# Side-chain swaps in a nanobody against a DUF4286 protein

The target is a DUF4286 domain-containing protein from Mycobacteriaceae.

Target sequence: MARGIIYLETRPVSPDRVDEYHKWYNDIHLAEICSVDGIVSARRFAPTDGEGPFIAIYELECDDLDAVVDRLGELGRSGKMSSLELLDMQTPPIPKVYREIGSYQK

Starting nanobody (both chains are numbered sequentially): EVQLVESGGGLVKPGGSLRLSCAASGFTVSLATMAWFRQAPGKEREFVSAINIFGMTYYVDSVKGRFTISRDNAKNSLYLQMNSLRAEDTAVYYCAAVDTFHSPSNEFEYWGQGTLVTVSS

Here is the predicted structure of the unmutated complex.
């Protein structure tokens, strides 16, 4: 069993659609991504002092993290995901994958 | 040394098609987020399309349904198939990349020289 994350920064398409962007992300998009086997949860973060970029962290648990990447690719090509129209495309999202190399739990 | 070399630009009539290619060297295209940007005369460079390490594709609204981004891992190349071309698609098209495994950057680091697409009646 390997653990890791997908880290992603996004921004709303425009200042007047920020509330729509958060609602779509929280109510629809996170669940779509987490429907992929091996993605076990997601959290989103804002800067404490200001507006974006906003961070999404997807937690991965799978015997093979590359298989999760492949399954996400299949979802992306399927046409089943909701529209990404609320994302700022001038700075297109750049996902990064990290493997867990240490942990601590209080 | 990372290099991105675009080709396939040219003159085409409205409604026509072109296929842009971007040959990459110095990194593996499947391990990078790659994109096409364009810059029309007198305008800022704008995003056109991207493909990430998962193969998920992104398009600006004005090109959705007309343009298709793809990559060929065996040829280490990125493509943009442009159909139903319009005068407003006239621009210099740039290939861009960021290697998500070897770079901490959230901005595109590598850029090609550009290839000119002219759509004119």
């Amino acid at each position: 069993m390997a653990r890791g994350i997908i880290y992603l920064e996004t921004r709303p398409v425009s200042p007047d659609r920020v509330d729509e962007y958060h609602k779509w992300y929280n109510d629809i998009h996170l669940a779509e991504i987490c429907s992929v086997d091996g993605i076990v949860s997601a959290r989103r973060f804002a800067p404490t002092d200001g507006e974006g970029p906003f961070i999404a962290i997807y937690e991965l648990e799978c015997d093979d993290l590359d298989a999760v990447v492949d399954r996400l690719g299949e979802l992306g090509r399927s046409g089943k995901m909701s529209s990404l129209e609320l994302l700022d495309m001038q700075t297109p999202p750049i996902p990064k994958v990290y493997r867990e190399i240490g942990s601590y739990q209080k | 040394e990372v290099q991105l070399v675009e080709s396939g630009g040219g003159l085409v009539k409205p409604g026509g098609s072109l296929r842009l290619s971007c040959a990459a060297s110095g990194f593996t295209v499947s391990l990078a987020t790659m994109a096409w940007f364009r810059q029309a005369p007198g305008k800022e460079r704008e995003f056109v399309s991207a493909i990430n390490i998962f193969g998920m594709t992104y398009y600006v609204d004005s090109v959705k349904g007309r343009f298709t981004i793809s990559r060929d891992n065996a040829k280490n190349s990125l493509y943009l198939q442009m159909n139903s071309l319009r005068a407003e698609d006239t621009a210099v098209y740039y290939c861009a990349a960021v290697d998500t495994f070897h770079s901490p950057s959230n901005e595109f680091e590598y850029w090609g020289q550009g290839t000119l697409v002219t759509v004119s009646s």

All structures and binding changes here are predicted by a model, not measured.

## CDR1 and CDR3 at the target surface

Does the binder need the methyl group of T33, which rests against target I94? T33S removes it.

Result: The modelled interaction is essentially unchanged. Serine still reaches I94, so the methyl seems dispensable. The starting design remains the parent, the best design so far and the basis for the next mutant.

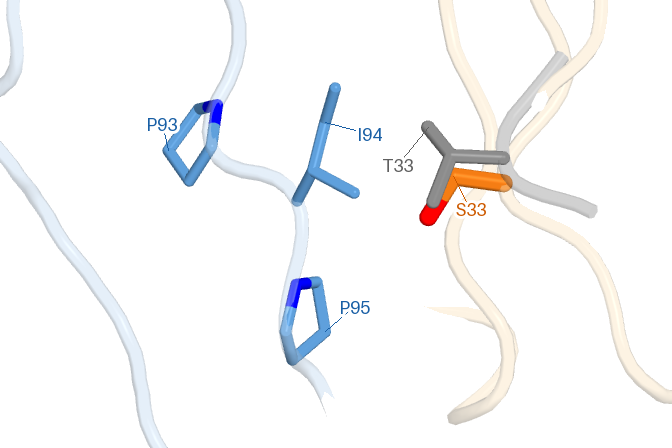
T33S beside target P93, I94 and P95, with the old side chain gray, the new one orange and target residues blue. The close-ups each come from a single predicted structure, whose polar contacts are dashed; only those that persist from model to model count as bonds in the text.

What does P104F do, replacing a CDR3 proline that only grazes target K96?

Result: The swap is computed to be neutral and is dropped. Phenylalanine merely brushes target K96 and Y98, probably burying too little surface to matter.

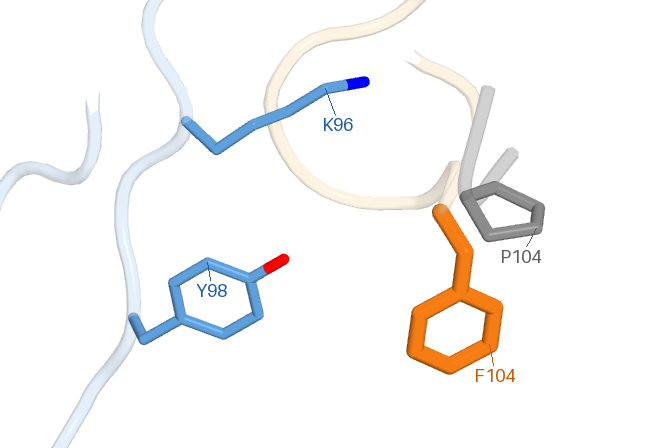
P104F near target K96 and Y98.

How does L31Y+T100A fare? Binder L31 has no stable partner, and T100 skims target I94, P95 and K96.

Result: The modelled interaction gets stronger, and this mutant becomes the parent. Y31 lies against the target helix at D66, V69 and D70 and hydrogen-bonds to D70, while A100 forms a backbone-to-backbone hydrogen bond with target V97. Binder I53 and F101 gain contacts with target P95 and V69, respectively, though binder F54 loses V69 and N106 loses its bond to target E9. Tyrosine plausibly suits the partly polar helix, and alanine may let the backbones approach, but this mutant cannot separate their effects.

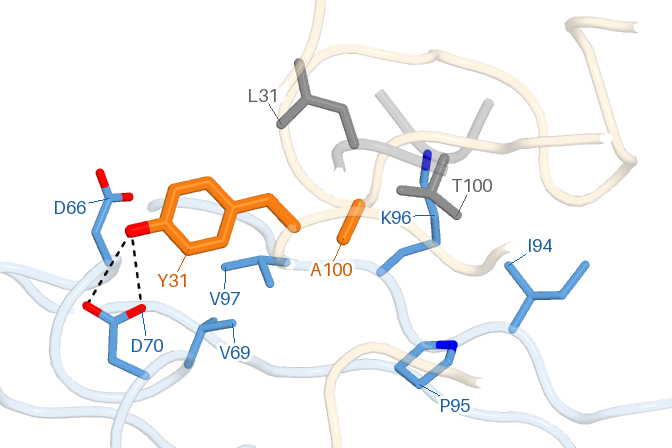
L31Y+T100A with target D66, V69, D70 and I94 through V97.

## The target's proline-rich loop

Binder Y58, in CDR2, sits against target L87, M89, P92 and P93. What happens when Y58F removes its hydroxyl?

Result: The swap is computed to be favorable and joins the parent. F58 keeps M89, P92 and P93 and adds no partner, so contacts alone do not explain the gain. This nonpolar patch may prefer a ring without a hydroxyl to strip of water.

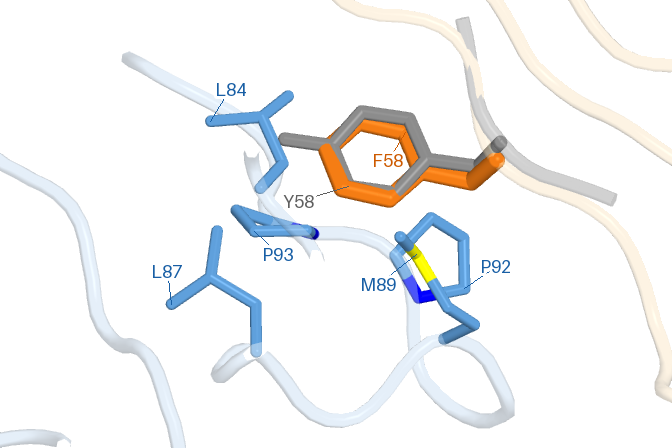
Y58F among target L84, L87, M89, P92 and P93.

Does size matter at binder V98, which touches target I94? V98I adds a carbon.

Result: Predicted binding holds level, and the parent keeps valine. I98 reaches target K96 as well as I94, and binder D61 gains a hydrogen bond to target Q90. Binder D99 loses its backbone hydrogen bond with K96, perhaps offsetting those gains.

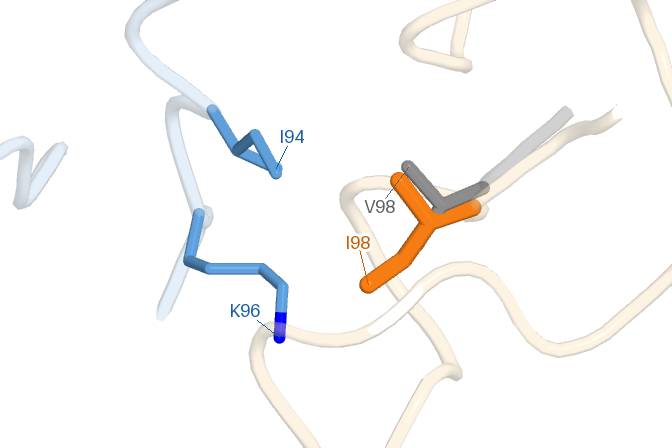
V98I beside target I94 and K96.

## The target's helix and neighboring strand

What if Y31L restores leucine while A100 stays? The binder's tyrosine contacts target D66 and V69 and hydrogen-bonds to D70.

Result: The modelled interaction gets weaker, so Y31 stays. Leucine touches D66 and V69 but loses D70, and binder D99 loses its bond with target K96. This isolates a contribution from tyrosine, likely through its reach and hydrogen-bonding ability.

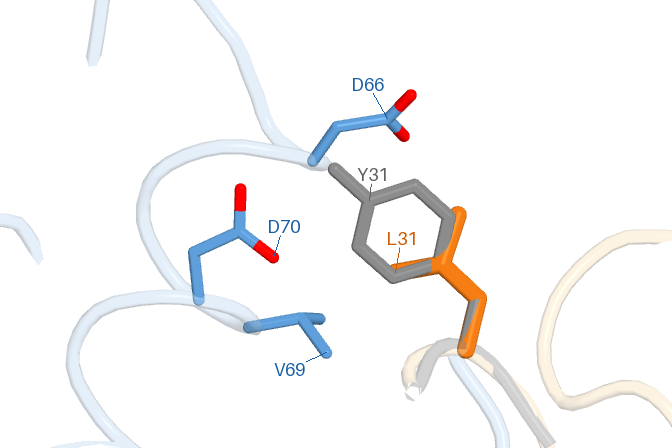
Y31L against target D66, V69 and D70.

Binder D99 has a backbone hydrogen bond with target K96. Does removing its charge with D99N matter?

Result: The prediction hardly moves, and the parent is retained. N99 only grazes K96, suggesting that neither the charge nor that bond is essential.

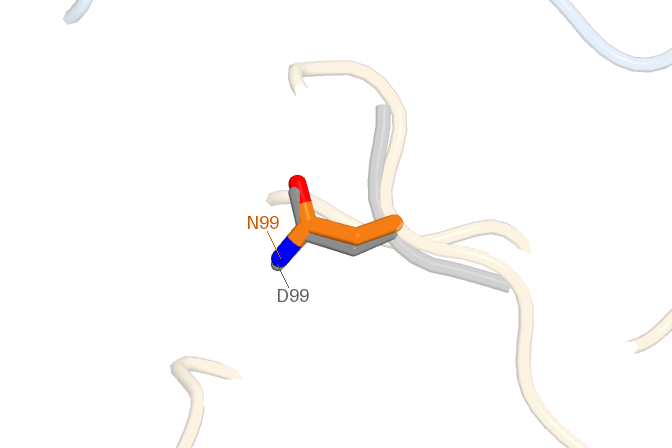
D99N, with no target residue close enough to draw.

What about a pair of leucines, M56L+F101L? Binder M56 touches target L84, while F101 covers target D66, V69 and V97.

Result: The pair is computed to be neutral and is not kept. L56 contacts target M81 and L84, and L101 keeps the ring's partners. Binder P104 and N106 gain contacts around target K96, while D99 and S103 lose their bonds there and T33 loses target I94. Leucine appears to be an adequate hydrophobic substitute, at least in this combination.

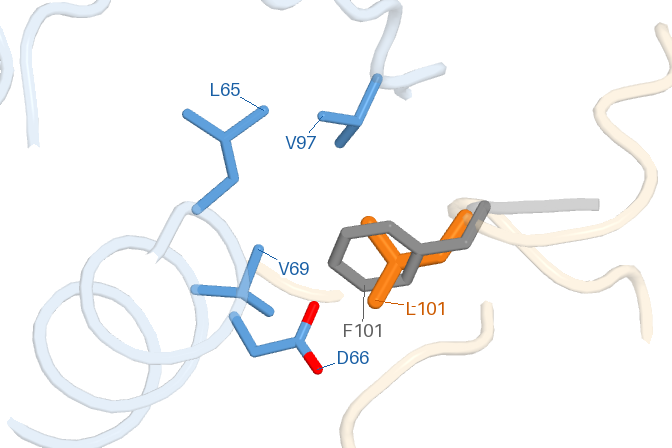
F101L with target L65, D66, V69 and V97.

How does the interface respond to added bulk in G55S+A100F? Binder G55 lightly brushes target G76, and A100 pairs its backbone with target V97.

Result: The modelled interaction gets much weaker, and the mutant is set aside. S55 hydrogen-bonds to target R77. F100 presses against target V69 and V97, but the backbone bond is gone, and binder Y31 and F101 lose packing against target D70 and D66, respectively. Crowding by the new ring is plausible, although the pair alone cannot assign blame.

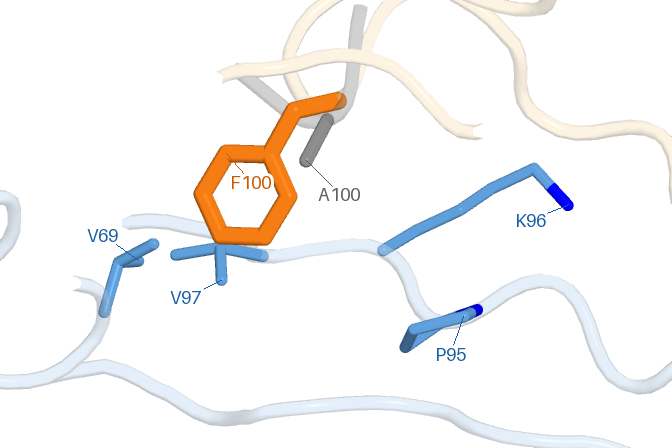
A100F near target V69, P95, K96 and V97.

## Hydrophobic contacts across the CDRs

Can binder position 33 do without a side chain? T33G removes the threonine that meets target I94.

Result: This swap is computed to be strongly unfavorable, so threonine stays. Glycine makes no lasting contact, and binder F58 loses target P92. Since serine is tolerated, a small side chain seems sufficient to hold I94, whereas glycine may leave a gap or loosen the backbone.

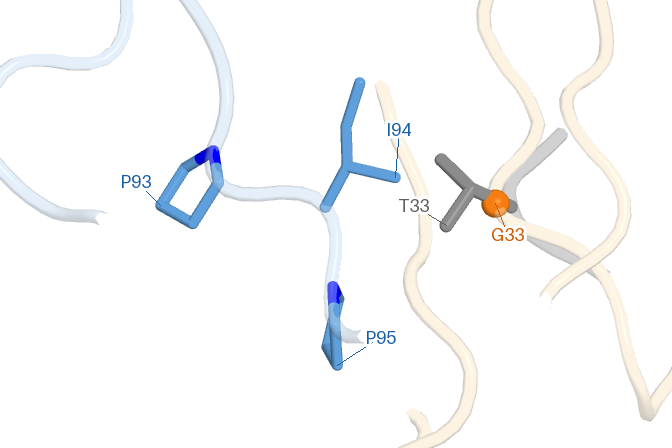
T33G beside target P93, I94 and P95.

Binder F58 spans target M89, P92 and P93. What does the smaller, branched side chain of F58V do there?

Result: Predicted binding falls sharply, and F58 is retained. Valine keeps M89 and P92 but misses P93. Taken with the tyrosine comparison, this suggests that the loop prefers a broad, nonpolar ring.

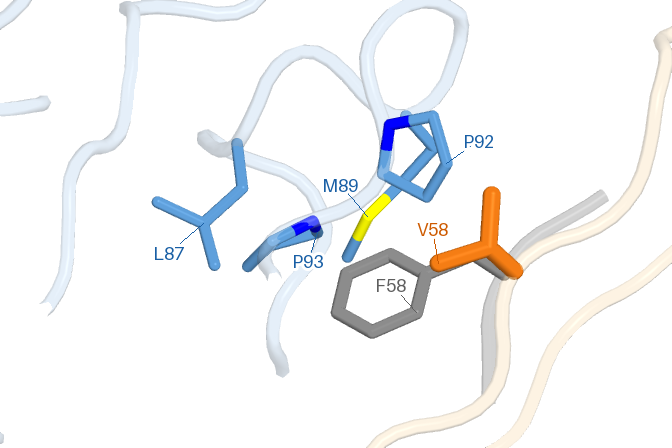
F58V with target L87, M89, P92 and P93.

What happens when F54R puts a charge in CDR2? Binder F54 nestles among the target's I6, Y58, L72 and P95.

Result: The swap is computed to be highly unfavorable and is discarded. The mutant cannot be placed reliably on the target, so its contacts are unknown. Burying arginine's charge in this largely hydrophobic site would probably be costly.

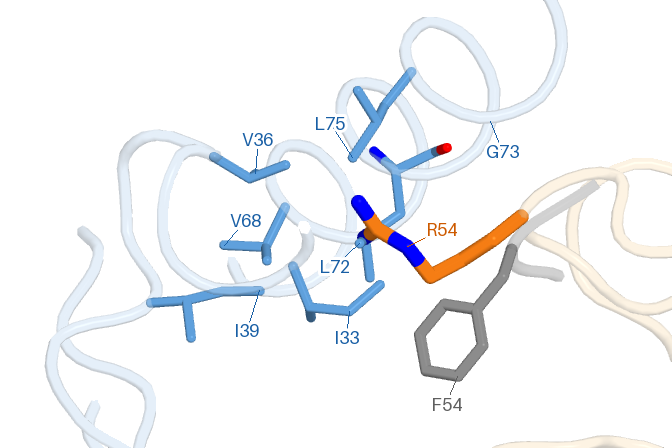
F54R laid onto the parent's pose, with target I33, V36, I39, V68, L72, G73 and L75.

How do larger CDR3 side chains fare in A100V+F101W? Binder A100 bonds to the backbone of target V97, and F101 touches target D66, V69 and V97.

Result: The modelled interaction becomes far weaker, leaving the parent in place. V100 keeps the backbone bond and adds packing against V97, while W101 keeps the old partners and adds target L65. Binder D99 loses its bond with target K96, but that also happens in neutral mutants. The contacts do not explain this drop.

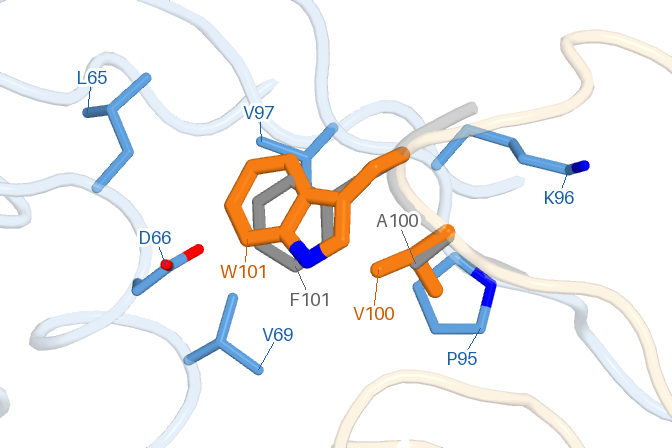
A100V+F101W with target L65, D66, V69 and P95 through V97.

Binder I53 bridges target V69 and P95. What changes with the longer, unbranched side chain of I53M?

Result: Methionine is computed to be very unfavorable, so isoleucine stays. M53 touches target V97 instead. Binder F47, F54 and M56 gain contacts, but Y31 loses its packing against target D66 and V69 and its hydrogen bond to D70. Isoleucine's shape may help keep CDR1 seated on the helix.

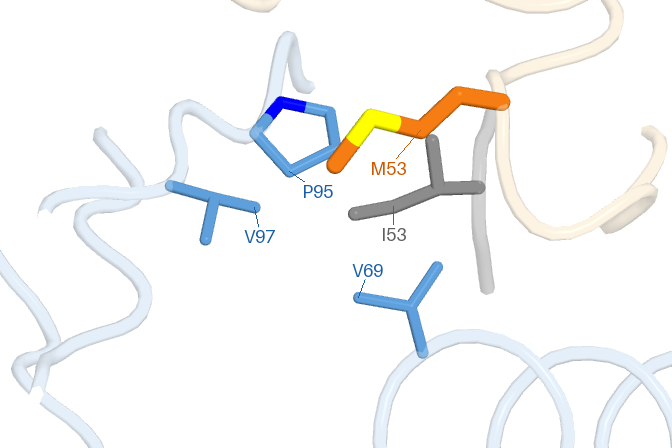
I53M near target V69, P95 and V97.

## Around the target's K96 and R77

What does T57M+V98E do? Binder T57 has no consistent target contact, and V98 leans on target I94.

Result: The modelled interaction stays about the same, and neither swap is kept. M57 just grazes target M89. E98 retains I94 and forms a salt bridge with target K96, while binder D99 loses its bond to that lysine. The cost of pulling water away from the charges may cancel their attraction.

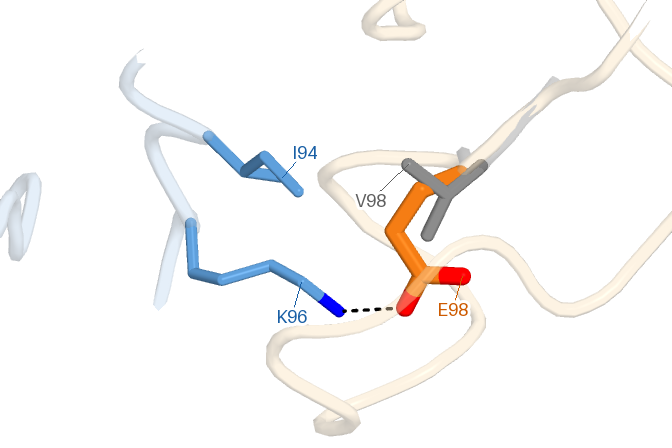
V98E beside target I94 and K96.

What does G55S do alone, replacing the binder glycine that skims target G76?

Result: The modelled interaction gets stronger, and the swap is kept. S55 fits against target G73 and G76 and hydrogen-bonds to R77 and the backbone of G73, although binder D99 loses its bond with target K96. A small polar side chain seems well matched to this stretch of helix. Because the parent is the same, the large loss with G55S+A100F now points to A100F.

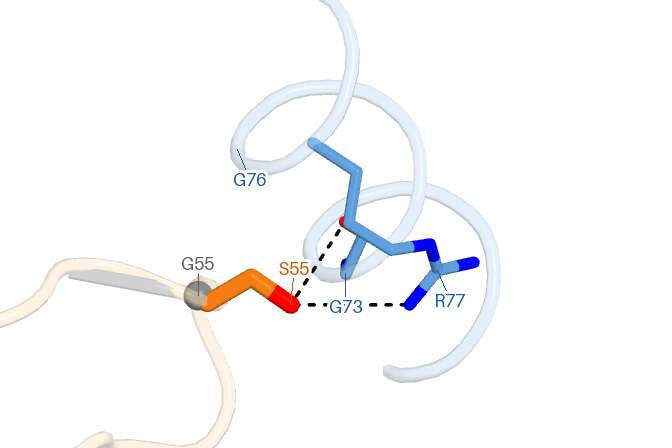
G55S with target G73, G76 and R77.

## The whole interface

The best design overall carries L31Y+G55S+Y58F+T100A, and its modelled interaction is far stronger than that of the start, with a confidently predicted interface.

Final sequence: EVQLVESGGGLVKPGGSLRLSCAASGFTVSYATMAWFRQAPGKEREFVSAINIFSMTFYVDSVKGRFTISRDNAKNSLYLQMNSLRAEDTAVYYCAAVDAFHSPSNEFEYWGQGTLVTVSS

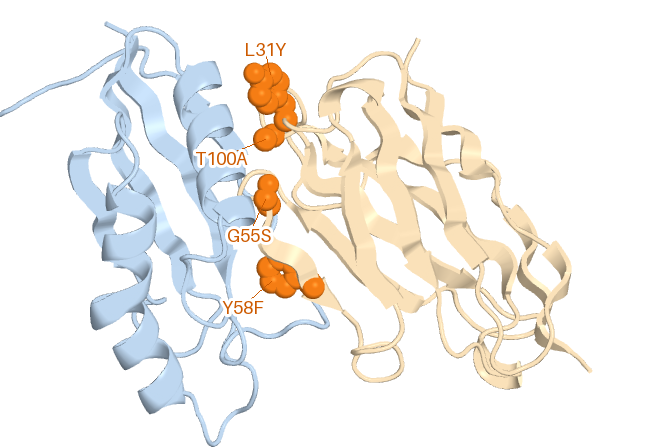
The final complex, with the target pale blue, the binder pale orange and side chains that differ from the start as orange spheres.

The predictions favor a binder with a hydrophobic CDR2: I53 between target V69 and P95, F54 against target I6, I33, L72 and P95, and F58 across the loop from L84 to P93. Along the target helix, they favor side chains that both pack and hydrogen-bond, with Y31 meeting target D70 and S55 meeting target G73 and R77.

Binder position 33 appears to need a small side chain, threonine or serine, against target I94. In CDR3, alanine at 100 suits backbone pairing with target V97, beside a hydrophobic residue at 101, while S103 and S105 make backbone hydrogen bonds with target K96. Binder positions 98, 99 and 104 tolerate the swaps tried, with no predicted gain.

The predictions argue against leucine at binder position 31, glycine at 33, methionine at 53, arginine at 54, valine at 58, phenylalanine at 100, and enlarging 100 and 101 together.